# Side-chain swaps in a minibinder for a bacterial AraC-like DNA-binding protein

The target is an AraC-like DNA-binding protein from bacteria.

Target sequence: MQKNDKFNVNLERFAFLTGRSLSAFKRDFKKIFNETPNRWLIKRRLQEALFLIKEKKQRPTDIYIDLGFEDLSHFSFAFKKEFGISASSLS

Starting binder: PSLYDIGVAAMAVHIMELALLYQQGGISEEEYERALREISEKAVRFRRRYERARSEEERRRVYRALKRELRPFAEEIEAARRRLEARRAAAQ

A model of the two together, with the target as the first chain:
């Protein structure tokens, strides 16, 4: 079972403890943060990548796995989609 | 969104930050599970206190108390993040 599967189970349990269905929780979360919990996680990983590449001069190939991306192509696509520039243009 | 909804969302952000740290190897499974238990206890207490509140001022006080209770988690997350970053820099 992947660590992401534990995340979904834990978030569902948390929603229940607070009196929310998982779907109601995700809806409320999106109203507050303007994105779903899963999208929030992806953006958080990309923001960390931006810091490591831009400020710490680390290469995408050296960091994407540790940031939780499954492969370099997925990382590169998501990074450019989020920031409008390629990760390679910063490194 | 009510102060209750905002408080629930705040706890959820901490859960998600902890999950991310766990996925990235920044905290152990034991540390992750401990923090989840502690946040779960706070969630139950927050819901109970909020439901008992009889005025908007009491609801604001309950919310502010939750924010204070979450501060140690934010500090722990930040410290673990810095340790992870230091480990990555040394490995290059």

All structures and changes in binding described here are predictions, not measurements.

## Round 1: A43L

What happens when binder Ala43, which rests against the target's Phe14, becomes leucine?

The design scores below the baseline, and the swap is dropped. Leucine keeps Phe14 and also reaches the target's Leu17 and Thr18. The added contact does not help, perhaps because the space suits a small side chain.

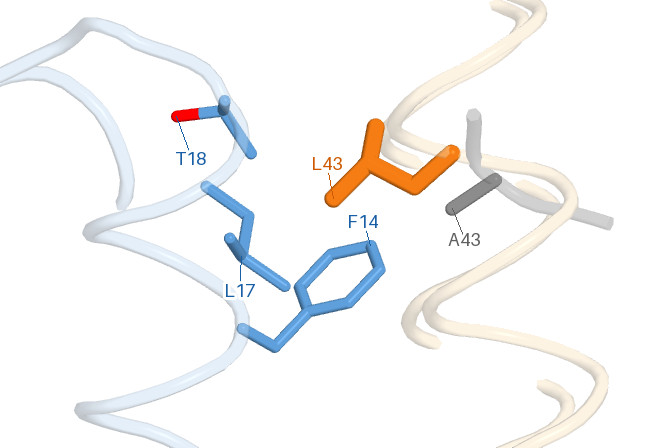
A43L beside target Phe14, Leu17 and Thr18, with the old side chain gray, the new one orange and target residues blue. These views use one predicted model apiece and draw its polar contacts as dashes; the text goes by what most predictions agree on, which may be fewer bonds.

## Round 2: R81L

Binder Arg81 forms a salt bridge with the target's Glu48 but lies near the similarly charged Arg44. How does leucine fare there?

It scores about level with the baseline and is not kept. Leu81 has no lasting contact with the target, so the lost attraction and the relieved repulsion may roughly cancel.

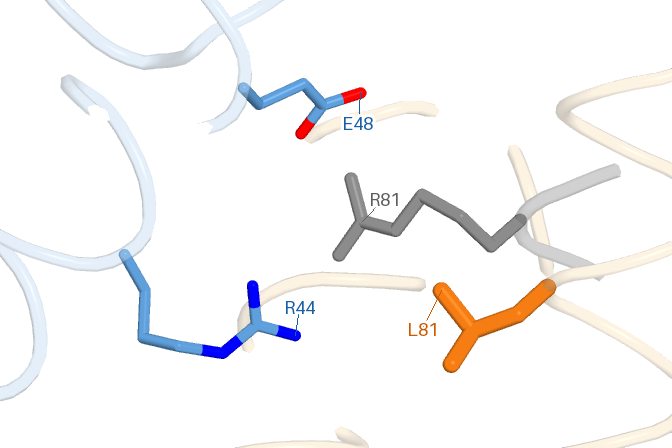
R81L with target Arg44 and Glu48.

## Round 3: E17I and R47Q

Binder Glu17 lies against target Trp40 and pairs with Arg44, while binder Arg47 touches Thr18 and hydrogen-bonds to the backbone of Leu17. What if both are swapped?

The design is less likely to bind, by the model, and the baseline stays. Ile17 still meets Trp40 and Gln47 still meets Thr18, but the salt bridge and hydrogen bond are gone. Either loss could contribute.

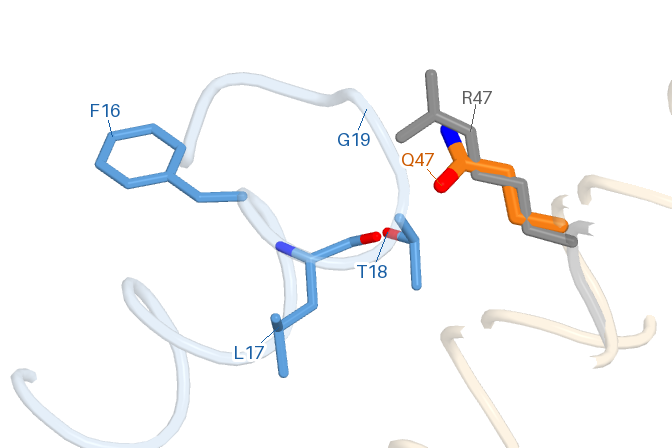
R47Q with target Phe16, Leu17, Thr18 and Gly19.

## Round 4: R47K and R88Q

Binder Arg88 pairs with the target's Glu48 and bonds to the backbone of Asp66. What comes of making it glutamine while Arg47, the partner of target Leu17 and Thr18, becomes lysine?

The design scores much like the baseline, which is retained. Lys47 keeps Thr18 without the backbone bond, Gln88 only grazes the target, and binder Arg81 loses its salt bridge. These polar links appear dispensable, which points suspicion for round 3 toward E17I.

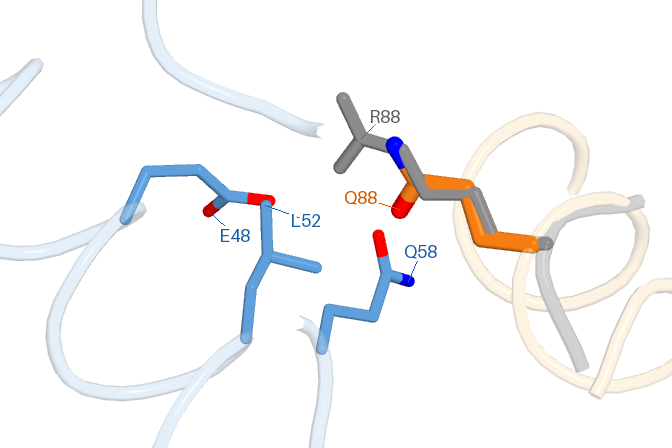
R88Q with target Glu48, Leu52 and Gln58, the old binder laid onto the new pose.

## Round 5: P1Q, I6V and A43E

Binder Pro1 rests on target Ile32, Ile6 brushes the same residue, and Ala43 faces Phe14. How do three swaps at these sites fare?

They score far below the baseline and are discarded. The model finds no reliable placement for the binder, so contacts cannot explain the result. A larger, charged residue beside Phe14 is a plausible problem, though A43E is not tested alone.

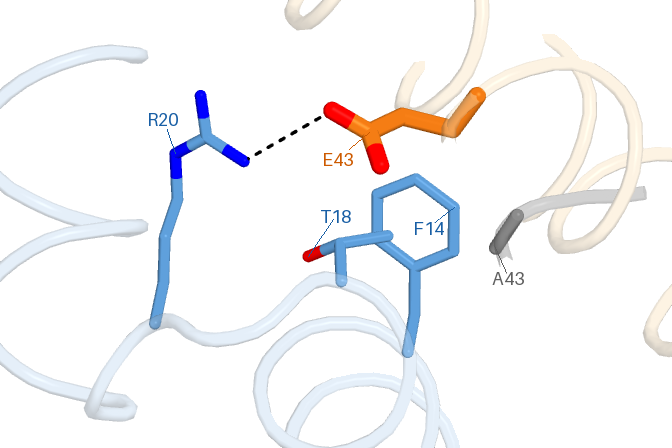
A43E with target Phe14, Thr18 and Arg20.

## Round 6: Q24M

What does methionine do in place of binder Gln24, which touches the target's Leu67?

It scores above the baseline, and Q24M is carried forward. Met24 lies against both Leu67 and Glu48, and its flexible, nonpolar chain probably suits the leucine better than an amide does. The gain comes even though binder Arg88 loses its salt bridge and backbone hydrogen bond.

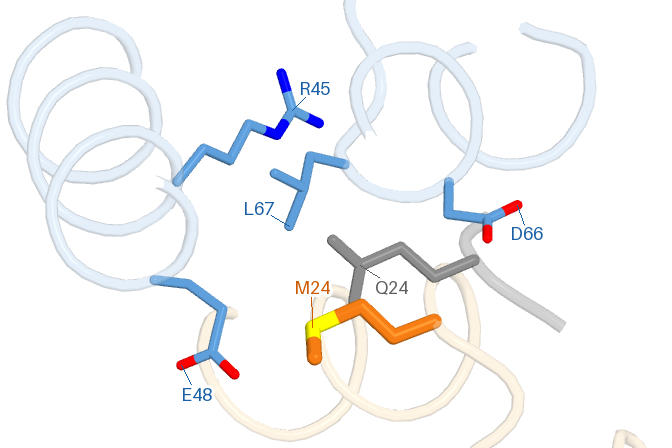
Q24M with target Arg45, Glu48, Asp66 and Leu67.

## Round 7: V8I and A19L

Binder Val8 sits against target Phe14, Thr18 and Phe25, and binder Ala19 against Phe7. What if both grow?

The design is more likely to bind, by the model, and becomes the baseline. Ile8 adds contact with the target's Arg20, and Leu19 with its Lys6. Fuller hydrophobic packing beside the aromatic rings is a likely reason, although the swaps' separate shares are unknown.

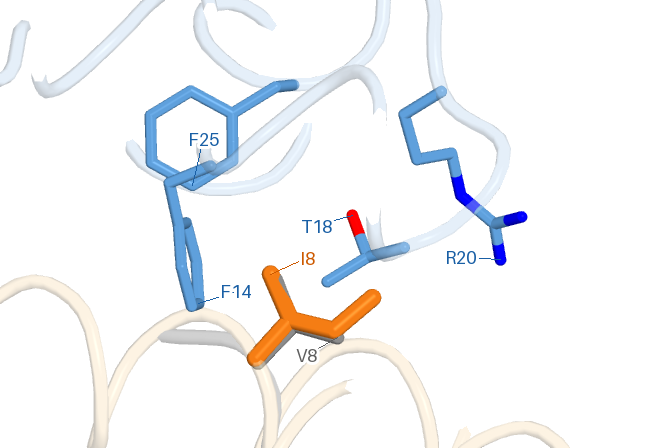
V8I with target Phe14, Thr18, Arg20 and Phe25.

## Round 8: I8V, V13P and Q23E

Binder Ile8 touches target Phe14, Thr18, Arg20 and Phe25; Val13 touches Phe29, Phe33 and Trp40; and Gln23 hydrogen-bonds to Lys3, Asn4 and Arg45. What follows from swapping all three?

The result scores below the baseline and is set aside. Val8 gives up Arg20, Pro13 gives up Trp40, and Glu23 trades the hydrogen bonds for a salt bridge with Arg45. Proline may also distort the binder's first helix, since it cannot donate a backbone hydrogen bond.

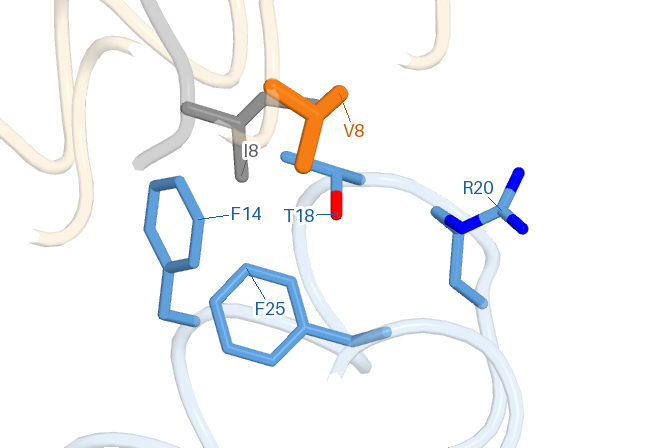
I8V with target Phe14, Thr18, Arg20 and Phe25.

## Round 9: M16I, Q23W and L36S

Binder Met16 lies among target Phe7, Phe29, Pro37 and Trp40, Gln23 bonds to Lys3, Asn4 and Arg45, and Leu36 touches Asn10. How does the design respond to these swaps?

By the model it is far less likely to bind, so none is kept. Ile16 loses Phe29 and Pro37 while gaining Leu41. Trp23 spreads over Lys3, Phe7, Leu41 and Arg45 without the hydrogen bonds, and Ser36 loses touch with the target. Added bulk may be a poor substitute for polar pairing, but the causes cannot be separated.

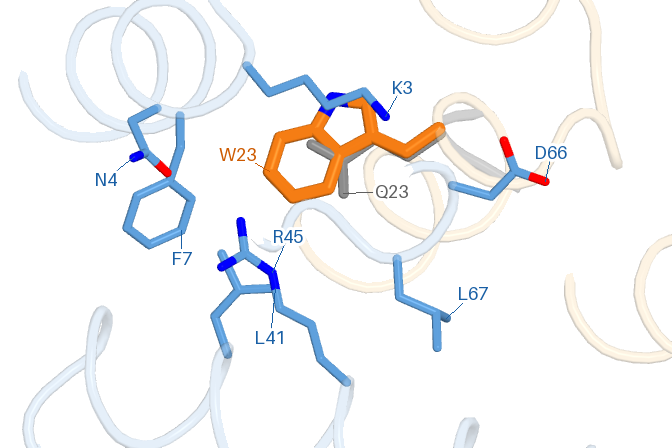
Q23W with target Lys3, Asn4, Phe7, Leu41, Arg45, Asp66 and Leu67.

## Round 10: I6R, A10E and M16G

Binder Ile6 touches target Ile32, Ala10 has no stable contact, and Met16 sits among Phe7, Phe29, Pro37 and Trp40. What do arginine, glutamate and glycine bring?

Together they score above the baseline, and all three are carried forward. Arg6 keeps Ile32, Glu10 brushes Phe33, and Gly16 hardly meets the target. Elsewhere, binder Pro1 gains Lys31, Ile15 gains Phe7 and Leu20 gains Leu67. Removing methionine may let the helix settle differently, and Arg6 and Glu10 are spaced to stabilize it by pairing, but neither idea is tested alone.

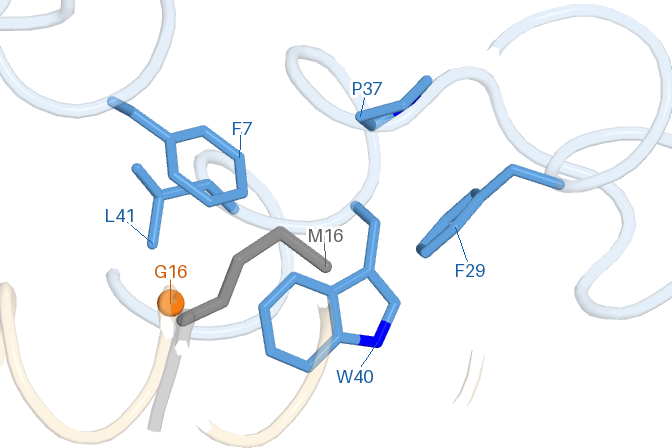
M16G with target Phe7, Phe29, Pro37, Trp40 and Leu41.

## Round 11: P1L

Does it matter if binder Pro1, now against target Lys31 and Ile32, becomes leucine?

The design scores about even with the baseline, so proline stays. Leu1 adds the target's Asp28, while binder Asp5 loses its packing there and Ala9 loses Phe29. The chain's end seems to tolerate either residue.

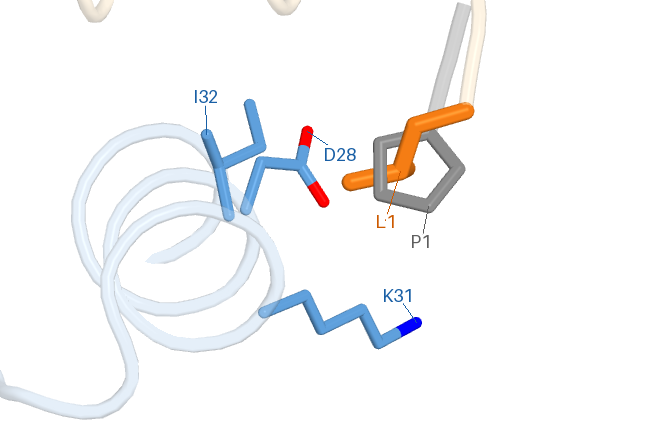
P1L with target Asp28, Lys31 and Ile32.

## Round 12: G16W

Binder Gly16 only skims target Phe7, Trp40 and Leu41. What is the effect of tryptophan here?

The design scores below the baseline, and glycine remains. Trp16 reaches Phe7, Leu11, Phe25, Phe29, Pro37 and Trp40, but binder Ala12 loses Phe29 and Ile15 loses Phe7. The large ring probably makes its contacts at the expense of its neighbors' fit.

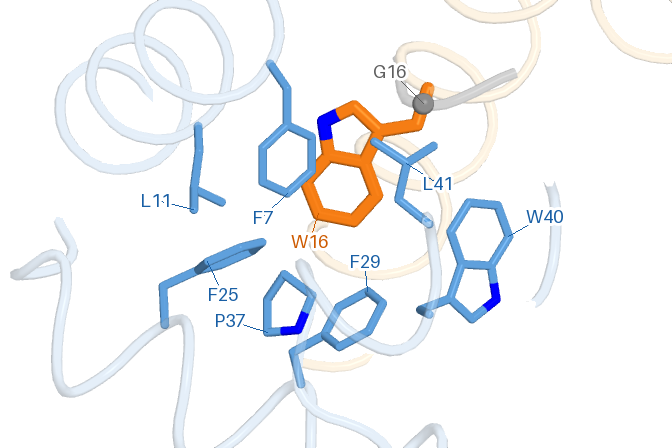
G16W with target Phe7, Leu11, Phe25, Phe29, Pro37, Trp40 and Leu41.

## Round 13: I8M and E17K

Binder Ile8 lies on target Phe14, Thr18 and Phe25, and Glu17 lies on Trp40 and pairs with Arg44. What happens with methionine and lysine in their places?

The pair scores far below the baseline and is dropped. Met8 keeps the same partners, whereas Lys17 puts a positive charge beside Arg44. That reversal is the likelier cause and agrees with round 3, though neither round isolates position 17.

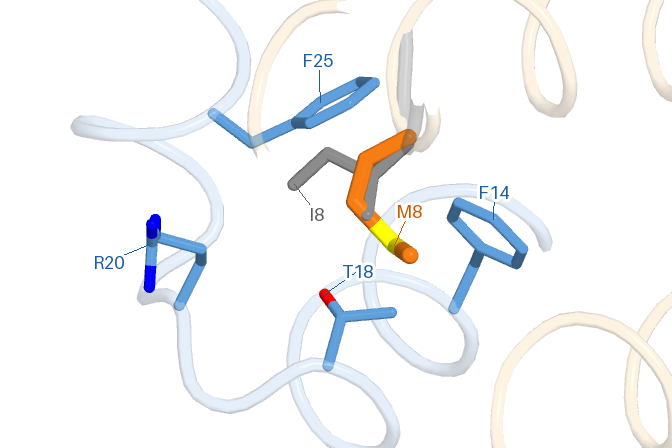
I8M with target Phe14, Thr18, Arg20 and Phe25.

## Round 14: E10N, Q23M and R81K

Binder Glu10 brushes target Phe33, Gln23 hydrogen-bonds to Arg45, and Arg81 pairs with Glu48. How do swaps at all three compare?

They leave the design less likely to bind, by the model, and are not adopted. Asn10 still brushes Phe33, and Met23 touches Lys3 but loses the Arg45 bond. Lys81 loses the salt bridge yet stays near Arg44, so unlike the leucine of round 2 it keeps the repulsion. Either polar loss may matter.

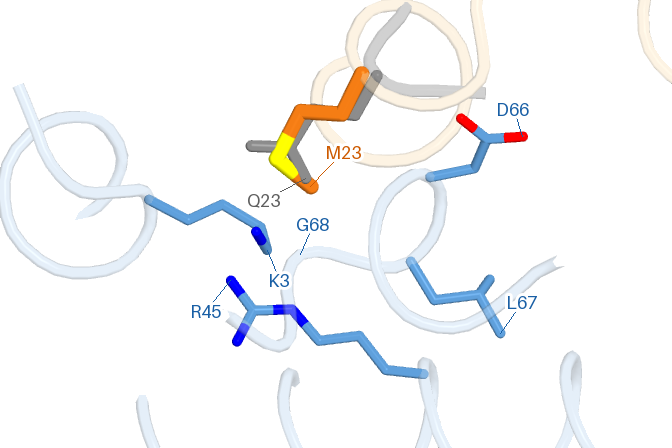
Q23M with target Lys3, Arg45, Asp66, Leu67 and Gly68.

## Round 15: V13G and L20R

Binder Val13 nestles against target Phe29, Phe33 and Trp40, and Leu20 against Arg44 and Leu67. What if they become glycine and arginine?

The design scores far below the baseline, which stands. No dependable pose emerges, so any explanation is tentative. Glycine would strip packing from the aromatic patch, and arginine would bring positive charge close to the target's Arg44 and Arg45.

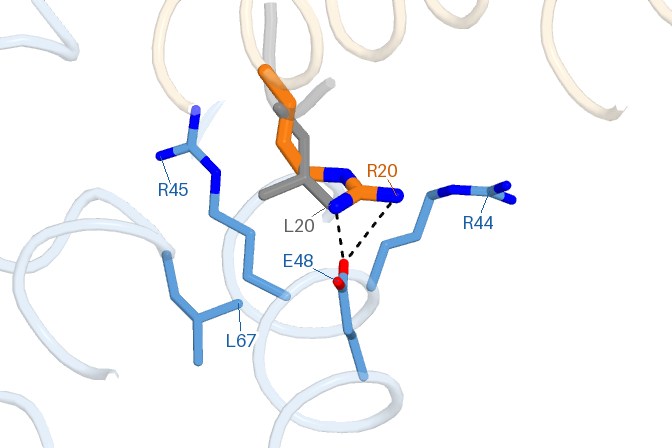
L20R with target Arg44, Arg45, Glu48 and Leu67.

## Round 16: A9V and L36H

Binder Ala9 touches target Phe29 and Phe33, while Leu36 grazes Asn10. Where do valine and histidine leave the design?

They put it far below the baseline and are discarded. His36 still only grazes Asn10. Val9 adds Asp28 and Ile32, but binder Ile8 loses Phe14, Ala12 loses Phe29 and Val13 loses Trp40. The branched valine may nudge the helix out of place, although histidine could contribute too.

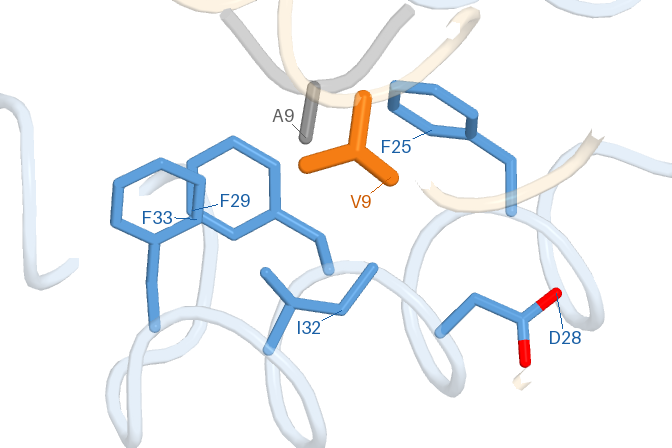
A9V with target Phe25, Asp28, Phe29, Ile32 and Phe33.

## What does this target want from a binder?

The best design is the round 10 baseline, carrying I6R, V8I, A10E, M16G, A19L and Q24M. It scores far above the start, with a confidently predicted interface.

Final binder: PSLYDRGIAEMAVHIGELLLLYQMGGISEEEYERALREISEKAVRFRRRYERARSEEERRRVYRALKRELRPFAEEIEAARRRLEARRAAAQ

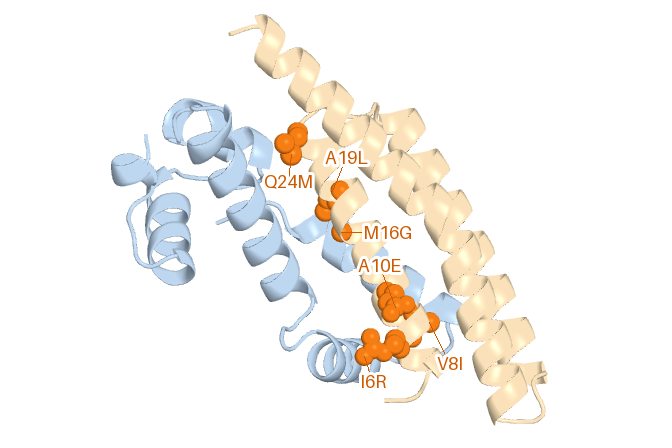
The final complex, with the target pale blue, the binder pale orange and side chains that differ from the start as orange spheres.

The predictions favor a first helix that lays nonpolar side chains along the target's aromatic surface. Binder Ile8, Met11 and Ile15 cover Phe14; Ala9, Ala12 and Val13 meet Phe29 and its neighbors; Leu19 meets Phe7; and Leu20 and Met24 reach Leu67. Met24 is the only gain traced to a single swap.

They also favor small residues at binder positions 16 and 43, and probably 9, where larger ones touch more of the target yet score lower. Near the target's Arg44 and Arg45, the preferred designs keep an acidic Glu17 and a hydrogen-bonding Gln23, though that evidence comes from combined swaps. Binder positions 1, 47, 81 and 88 appear more forgiving.

By the model, the things to avoid are positive charge at binder positions 17 and 20, proline or glycine at 13, and bulk that disturbs the packing of neighboring residues.